The starting design was a 67-residue helical minibinder that laid its first helix across the strands and neighbouring loops of a bacterial DUF5655 domain-containing protein, with its second helix alongside.

Target: MLRDRPPAVIEVYRAIESFINNLGKVETVARDRYVLFRSRRIFVDLSIMQDAVRLVIHLGRRVDNPAFIKIVADSKQVSHVVKITSLAEVKQFEPLLTEAYTFSLG

Starting design: DDELFSDVRIIFNIMAFMAIEYGTKLTVAGVLSDVKEVFPELSDKELKDILKLLKEKLEEFKKYYGQ

In silico complex, binder last:
Amino acid sequence: MLRDRPPAVIEVYRAIESFINNLGKVETVARDRYVLFRSRRIFVDLSIMQDAVRLVIHLGRRVDNPAFIKIVADSKQVSHVVKITSLAEVKQFEPLLTEAYTFSLG
Amino acid sequence: DDELFSDVRIIFNIMAFMAIEYGTKLTVAGVLSDVKEVFPELSDKELKDILKLLKEKLEEFKKYYGQ
Repeated sequence: MLRDRPPAVIEVYRAIESFINNLGKVETVARDRYVLFRSRRIFVDLSIMQDAVRLVIHLGRRVDNPAFIKIVADSKQVSHVVKITSLAEVKQFEPLLTEAYTFSLG
Repeated sequence: DDELFSDVRIIFNIMAFMAIEYGTKLTVAGVLSDVKEVFPELSDKELKDILKLLKEKLEEFKKYYGQ
């Protein structure tokens, strides 16, 4: 998954992974082109693109933020898609990553 | 059950994104293979319901992106 990616994108991914793994007991399911973060259920998934990390945050509510390029609701959750390109953006979304983890527990 | 189907939809949507971005094939069998990685012990009822869901989502995907 991390092969042939710019160091800046890898650093963004590693910051997200590190933050999420410190939230609690989290199962990381890494596939060739994407990663799932799962507790009781999947609460975050991501893909490493050439110039960004495509991050999807699964919440129990809709969050209106212009950074979200797509928001998809179903009967259980609202999925928010954002492309992250910097550590500052990772920091900006840490509260929502925490909320997603908490929501996934139940 | 709602959590299972929520996760299945998420996995499908990821693989649909991959098909668009990287030109990979999107098939029911391929998505089910990844679903089984997350849920290694599916009952017959769960498997039947998942296959129905994946077939429906794949038909929707083909309709939207099959032009």

All structures, and all verdicts on binding, were computed rather than measured.

The first design changed D to W at position 7, F to V at 17, E to M at 21 and Y to E at 22. D7 had formed a salt bridge with the target's R38 and a hydrogen bond to its I42 backbone, while the others lay near its M49, R54 and R33. The short version: likely much worse binding. No reliable pose emerged to show why.

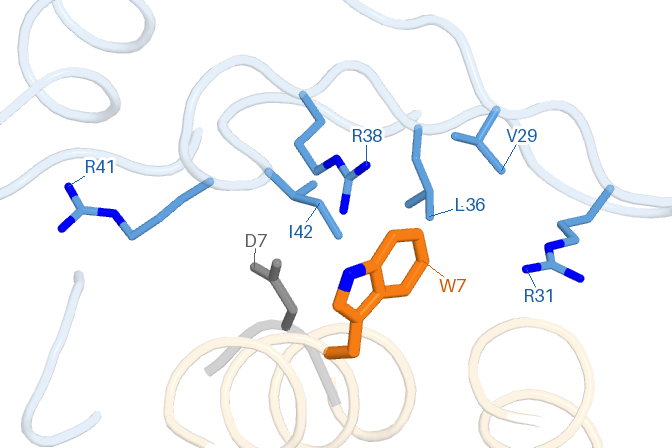
D to W at position 7 near the target's R38, R41 and I42, with the old side chain gray, the new orange and target residues blue. The close-ups each come from a single predicted structure, whose polar contacts are dashed; the text goes by what most predictions agree on, which may be fewer bonds.

Next came D to S at position 2, S to G at 6, D to L at 7 and I to Q at 11. D2 had touched the target's K76, S6 had grazed its Q77, and I11 had rested on its L36 and I42. Predicted binding dropped sharply. The binder could not be placed confidently, perhaps because it had lost both an acid and a hydrophobic contact.

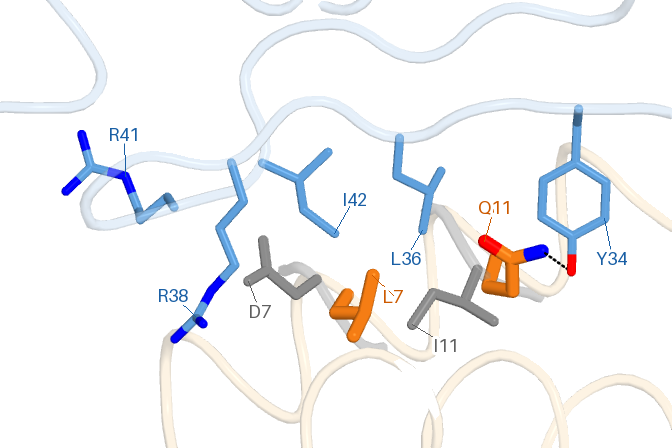
D to L at position 7 and I to Q at 11, near the target's L36, R38 and I42.

Another design combined E to Q at position 3, D to Y at 34, E to D at 37 and F to H at 39. E3 and D34 had paired with the target's R40 and R31, E37 had brushed its V29 and R31, and F39 had met its R38. The target was expected to find this a far looser partner. Its pose was uncertain, leaving the cause open.

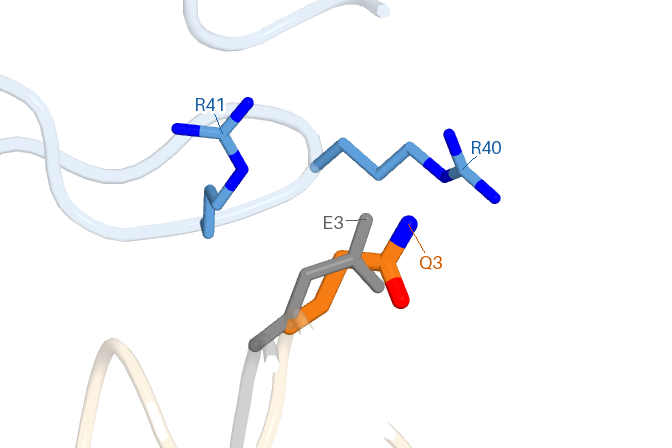
E to Q at position 3, beside the target's R40 and R41.

The following edits were I to V at position 10, which had contacted the target's I42 and H58, and E to Y at 37. This variant was predicted to bind more tightly and became the parent sequence. V10 also reached the target's D45, and Y37 settled against its V29 and R31. The ring plausibly covered surface the acid had only skimmed, although neither edit was tested alone.

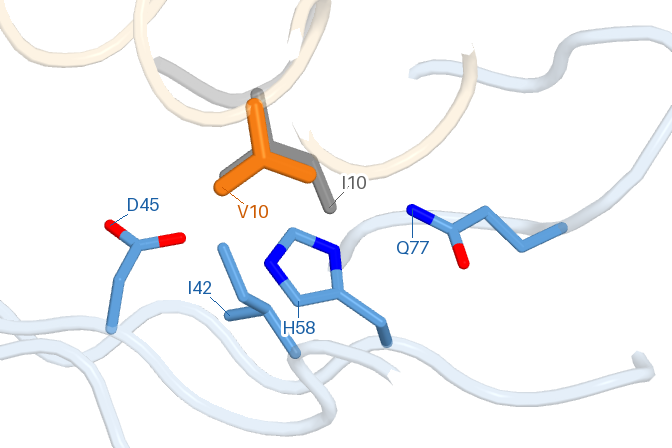
I to V at position 10, near the target's I42, D45 and H58.

Then came V to F at position 10, Y to R at 22 and F to E at 39, where the old residues had met the target's I42, R33 and R38 respectively. These edits left a much weaker predicted binder, without a dependable pose. Crowding at position 10 was one possible cause.

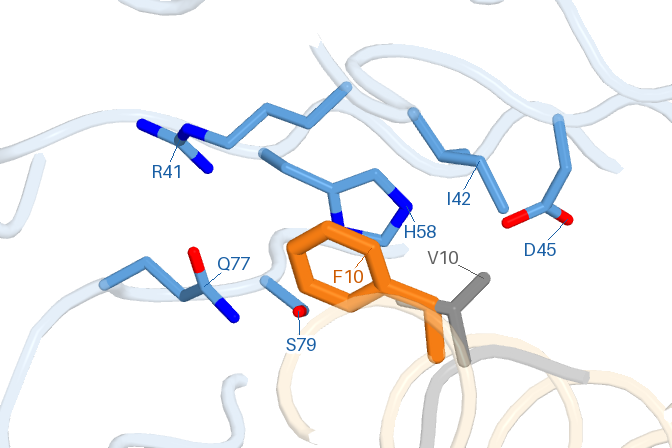
V to F at position 10, near the target's I42, D45 and H58.

The next design changed I to V at position 14, M to N at 18 and I to L at 20. I14 had touched the target's Y34, D45 and L46, M18 its R33, and I20 nothing steadily. As modeled, the edits enhanced binding, and all entered the parent sequence. N18 hydrogen-bonded to the target's S47, R54 and R33 backbone, while the binder's V14 and M15 lay against the target's Y34. An amide probably suited that polar patch better than methionine.

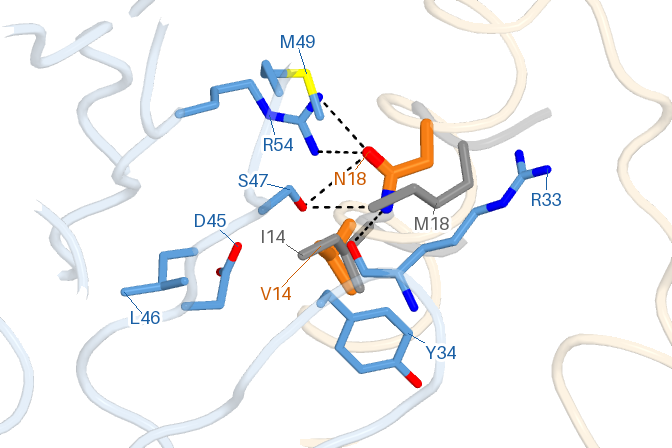
I to V at position 14 and M to N at 18, near the target's R33, Y34, S47 and R54.

E to G at position 3, I to H at 11 and D to E at 34 followed. Those residues had engaged the target's R40, its L36 and I42, and its R31 and Y34, respectively. In short, binding was likely far worse. No trustworthy pose resulted, though histidine seemed a poor match for aliphatic partners.

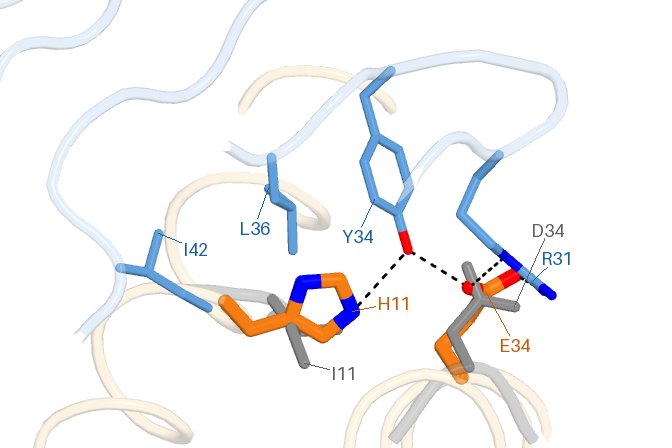
I to H at position 11 and D to E at 34, near the target's R31, Y34, L36 and I42.

Another design made M to A at position 15, N to D at 18 and Y to F at 65, which had hydrogen-bonded to the target's K70. Computed binding fell steeply. D18 formed salt bridges with the target's R33 and R54 in place of the amide's hydrogen bonds, while A15 and F65 made no steady contact. Added charge pairing apparently could not offset the losses.

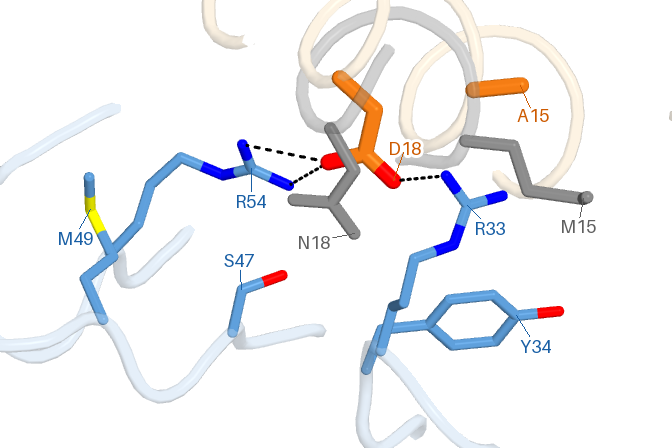
N to D at position 18 and M to A at 15, near the target's R33, Y34, S47 and R54.

Next were D to E at position 2 and E to V at 3, whose acids had paired with the target's K76 and R40. The target was expected to find an essentially unchanged partner, so the parent sequence stayed. E2 kept its salt bridge, and V3 leaned on the target's R40 and R41 without one, suggesting that packing sufficed there.

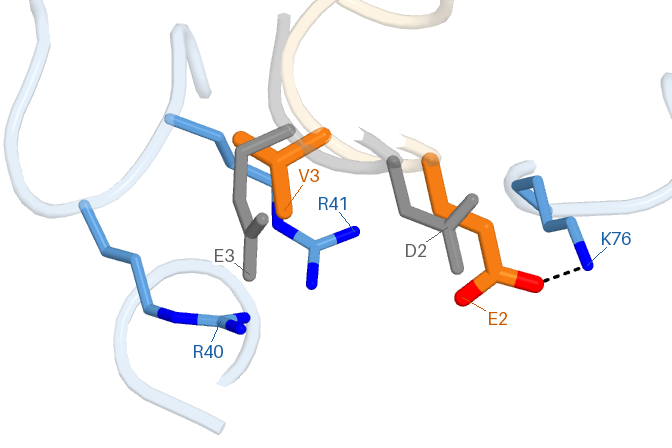
E to V at position 3 and D to E at 2, near the target's R40, R41 and K76.

D to E at position 2 returned with S to Q at 6, F to M at 17 and Y to R at 22. S6 had skimmed the target's R41 and Q77, F17 had touched its R54, K70 and V81, and Y22 its R33. This variant was predicted to bind more tightly and became the parent sequence. Q6 rested on the target's Q77, and the binder's unedited R9 and E21 gained salt bridges to the target's D74 and R54. Those gains may have outweighed E2 losing contact and R22 sitting by the target's like-charged R33.

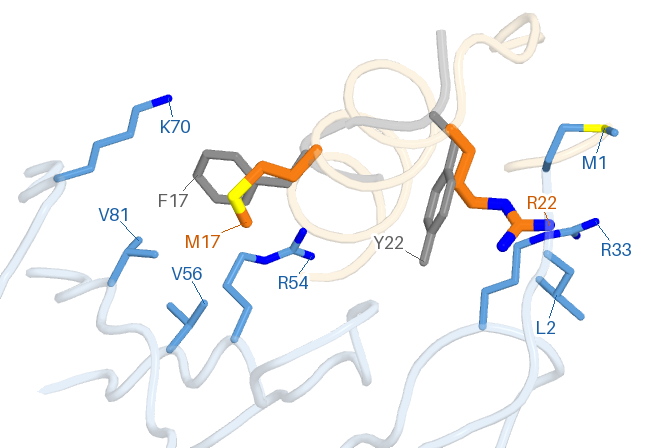
Y to R at position 22 and F to M at 17, near the target's R33, R54, K70 and V81.

The next design changed E to H at position 3, Q to N at 6, D to L at 7 and R to K at 22, which had contacted the target's R40, Q77, I42 and R33 respectively. It was a far weaker binder by prediction. H3 and N6 made new hydrogen bonds, but L7 lacked the one to the target's I42 backbone, and the binder's R9 left the target's D74. These losses may have dominated.

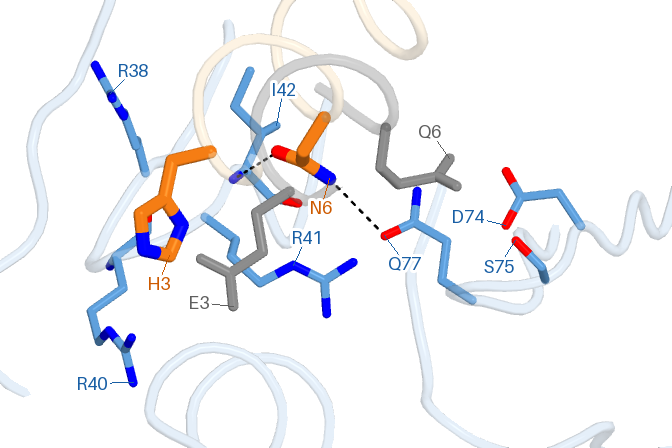
Q to N at position 6 and E to H at 3, near the target's R40, R41, I42 and Q77.

Then came I to M at position 11, which had spanned the target's L36 and I42, and M to I at 17, beside its R54. In the model, these greatly impaired binding. I17 kept its contact, but M11 reached only L36, and the binder's R9 again lost its salt bridge. Branched isoleucine may have fitted position 11 better.

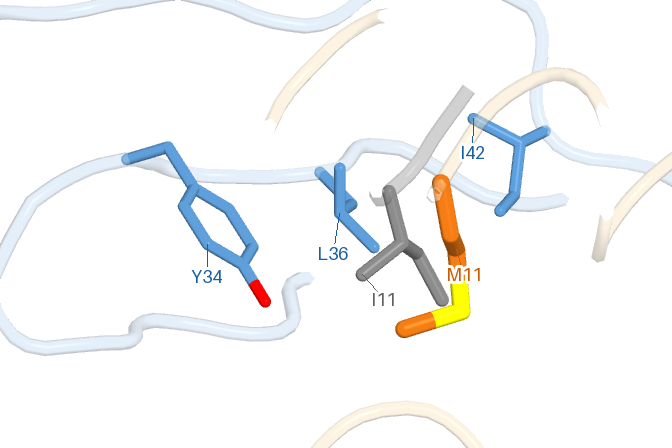
I to M at position 11, near the target's Y34, L36 and I42.

E to V at position 3, by the target's R40, was next paired with F to Y at 39, on its R38. The short version: likely little change, and neither was kept. Y39 only grazed R38, but the binder's V38 now packed there, perhaps compensating.

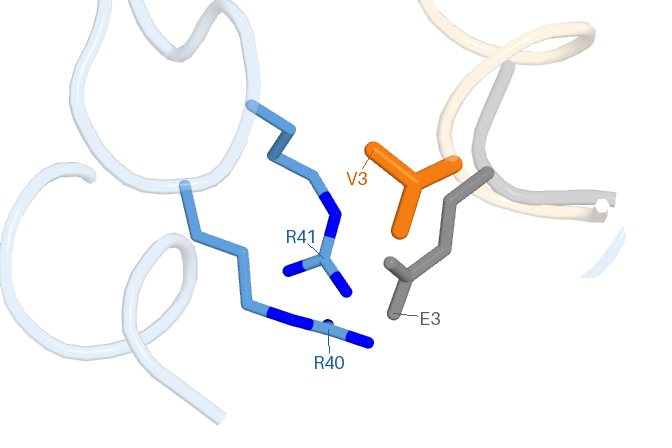
E to V at position 3, beside the target's R40 and R41.

A to G at position 16 and K to Q at 45 altered residues without steady target contacts. Predicted binding stayed about level, and the parent sequence stood. The replacements made no steady contacts either, which probably explained the tolerance.

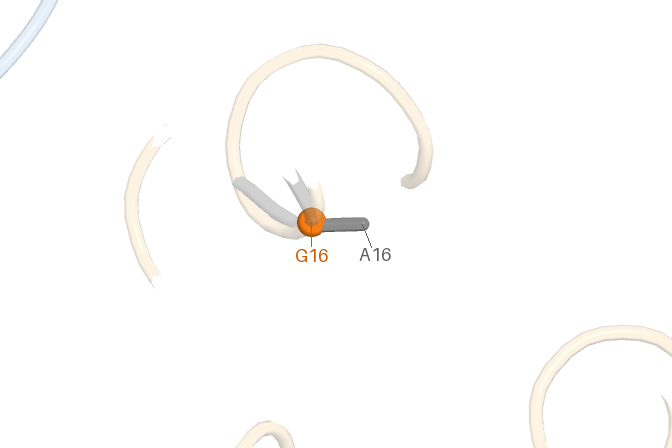
A to G at position 16, with no target residue close enough to draw.

Another design changed E to N at position 3, V to F at 14 and D to S at 34. E3 and D34 had paired with the target's R40 and R31, and V14 had touched its Y34 and D45. The target was expected to find this a looser partner. F14 traded D45 for the target's S47, S34 kept only a hydrogen bond to R31, and the binder's R9 and I11 lost contacts. Extra bulk and lost charge could both have contributed.

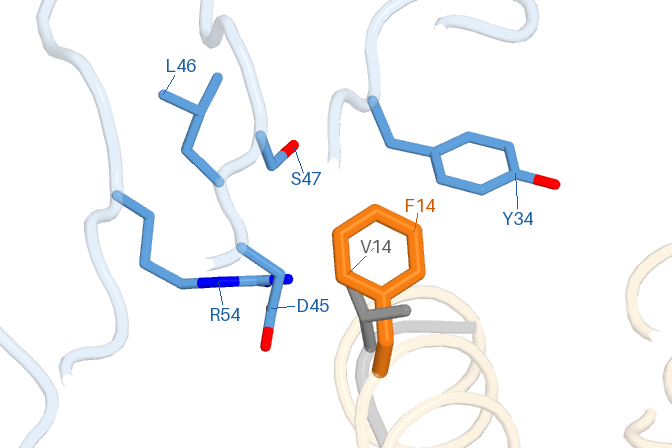
V to F at position 14, near the target's Y34, D45 and S47.

E to V at position 3, by the target's R40, then joined A to G at 16 and K to R at 55, both away from steady contact. This variant was predicted to bind about as tightly as the parent sequence, and was not kept. V3 again lay against the target's R40 and R41, apparently an adequate substitute.

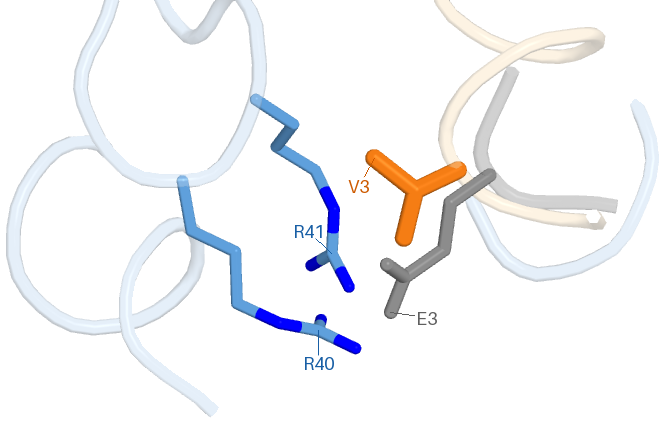
E to V at position 3, near the target's R40 and R41.

The best design carried E2, Q6, V10, V14, M17, N18, L20, R22 and Y37. It had a confidently modeled interface and was predicted to bind far better than the start.

Final design: DEELFQDVRVIFNVMAMNALERGTKLTVAGVLSDVKYVFPELSDKELKDILKLLKEKLEEFKKYYGQ

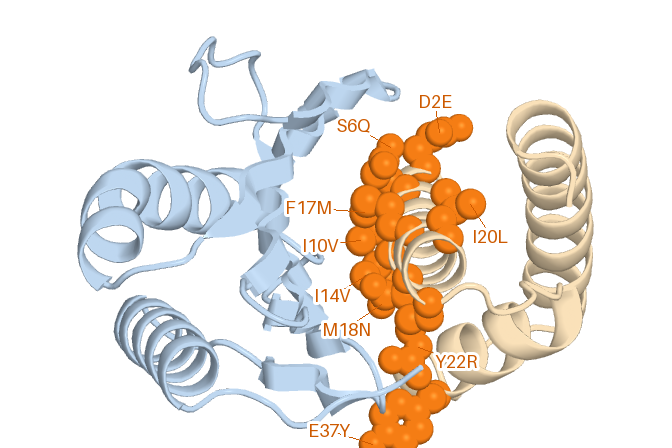
The final complex, with the target pale blue, the binder pale orange and side chains differing from the start as orange spheres.

For this target, the predictions favored compact aliphatic residues along the first helix: V10 against the target's I42 and H58, I11 across its L36 and I42, and V14 with M15 on its Y34. Around these, they favored D7 at the target's I42 backbone, N18 by its S47 and R54, and Y37 over its V29 and R31. The binder's R9, E21 and D34 supplied opposite charges to the target's D74, R54 and R31. Position 3 accepted valine, and positions 16, 45 and 55 tolerated the changes tried. Because edits came in groups, the cautions were inferences: avoid phenylalanine at 10 or 14, avoid replacing D7, I11 or D34, and do not assume that an acid at 18 will outdo an amide.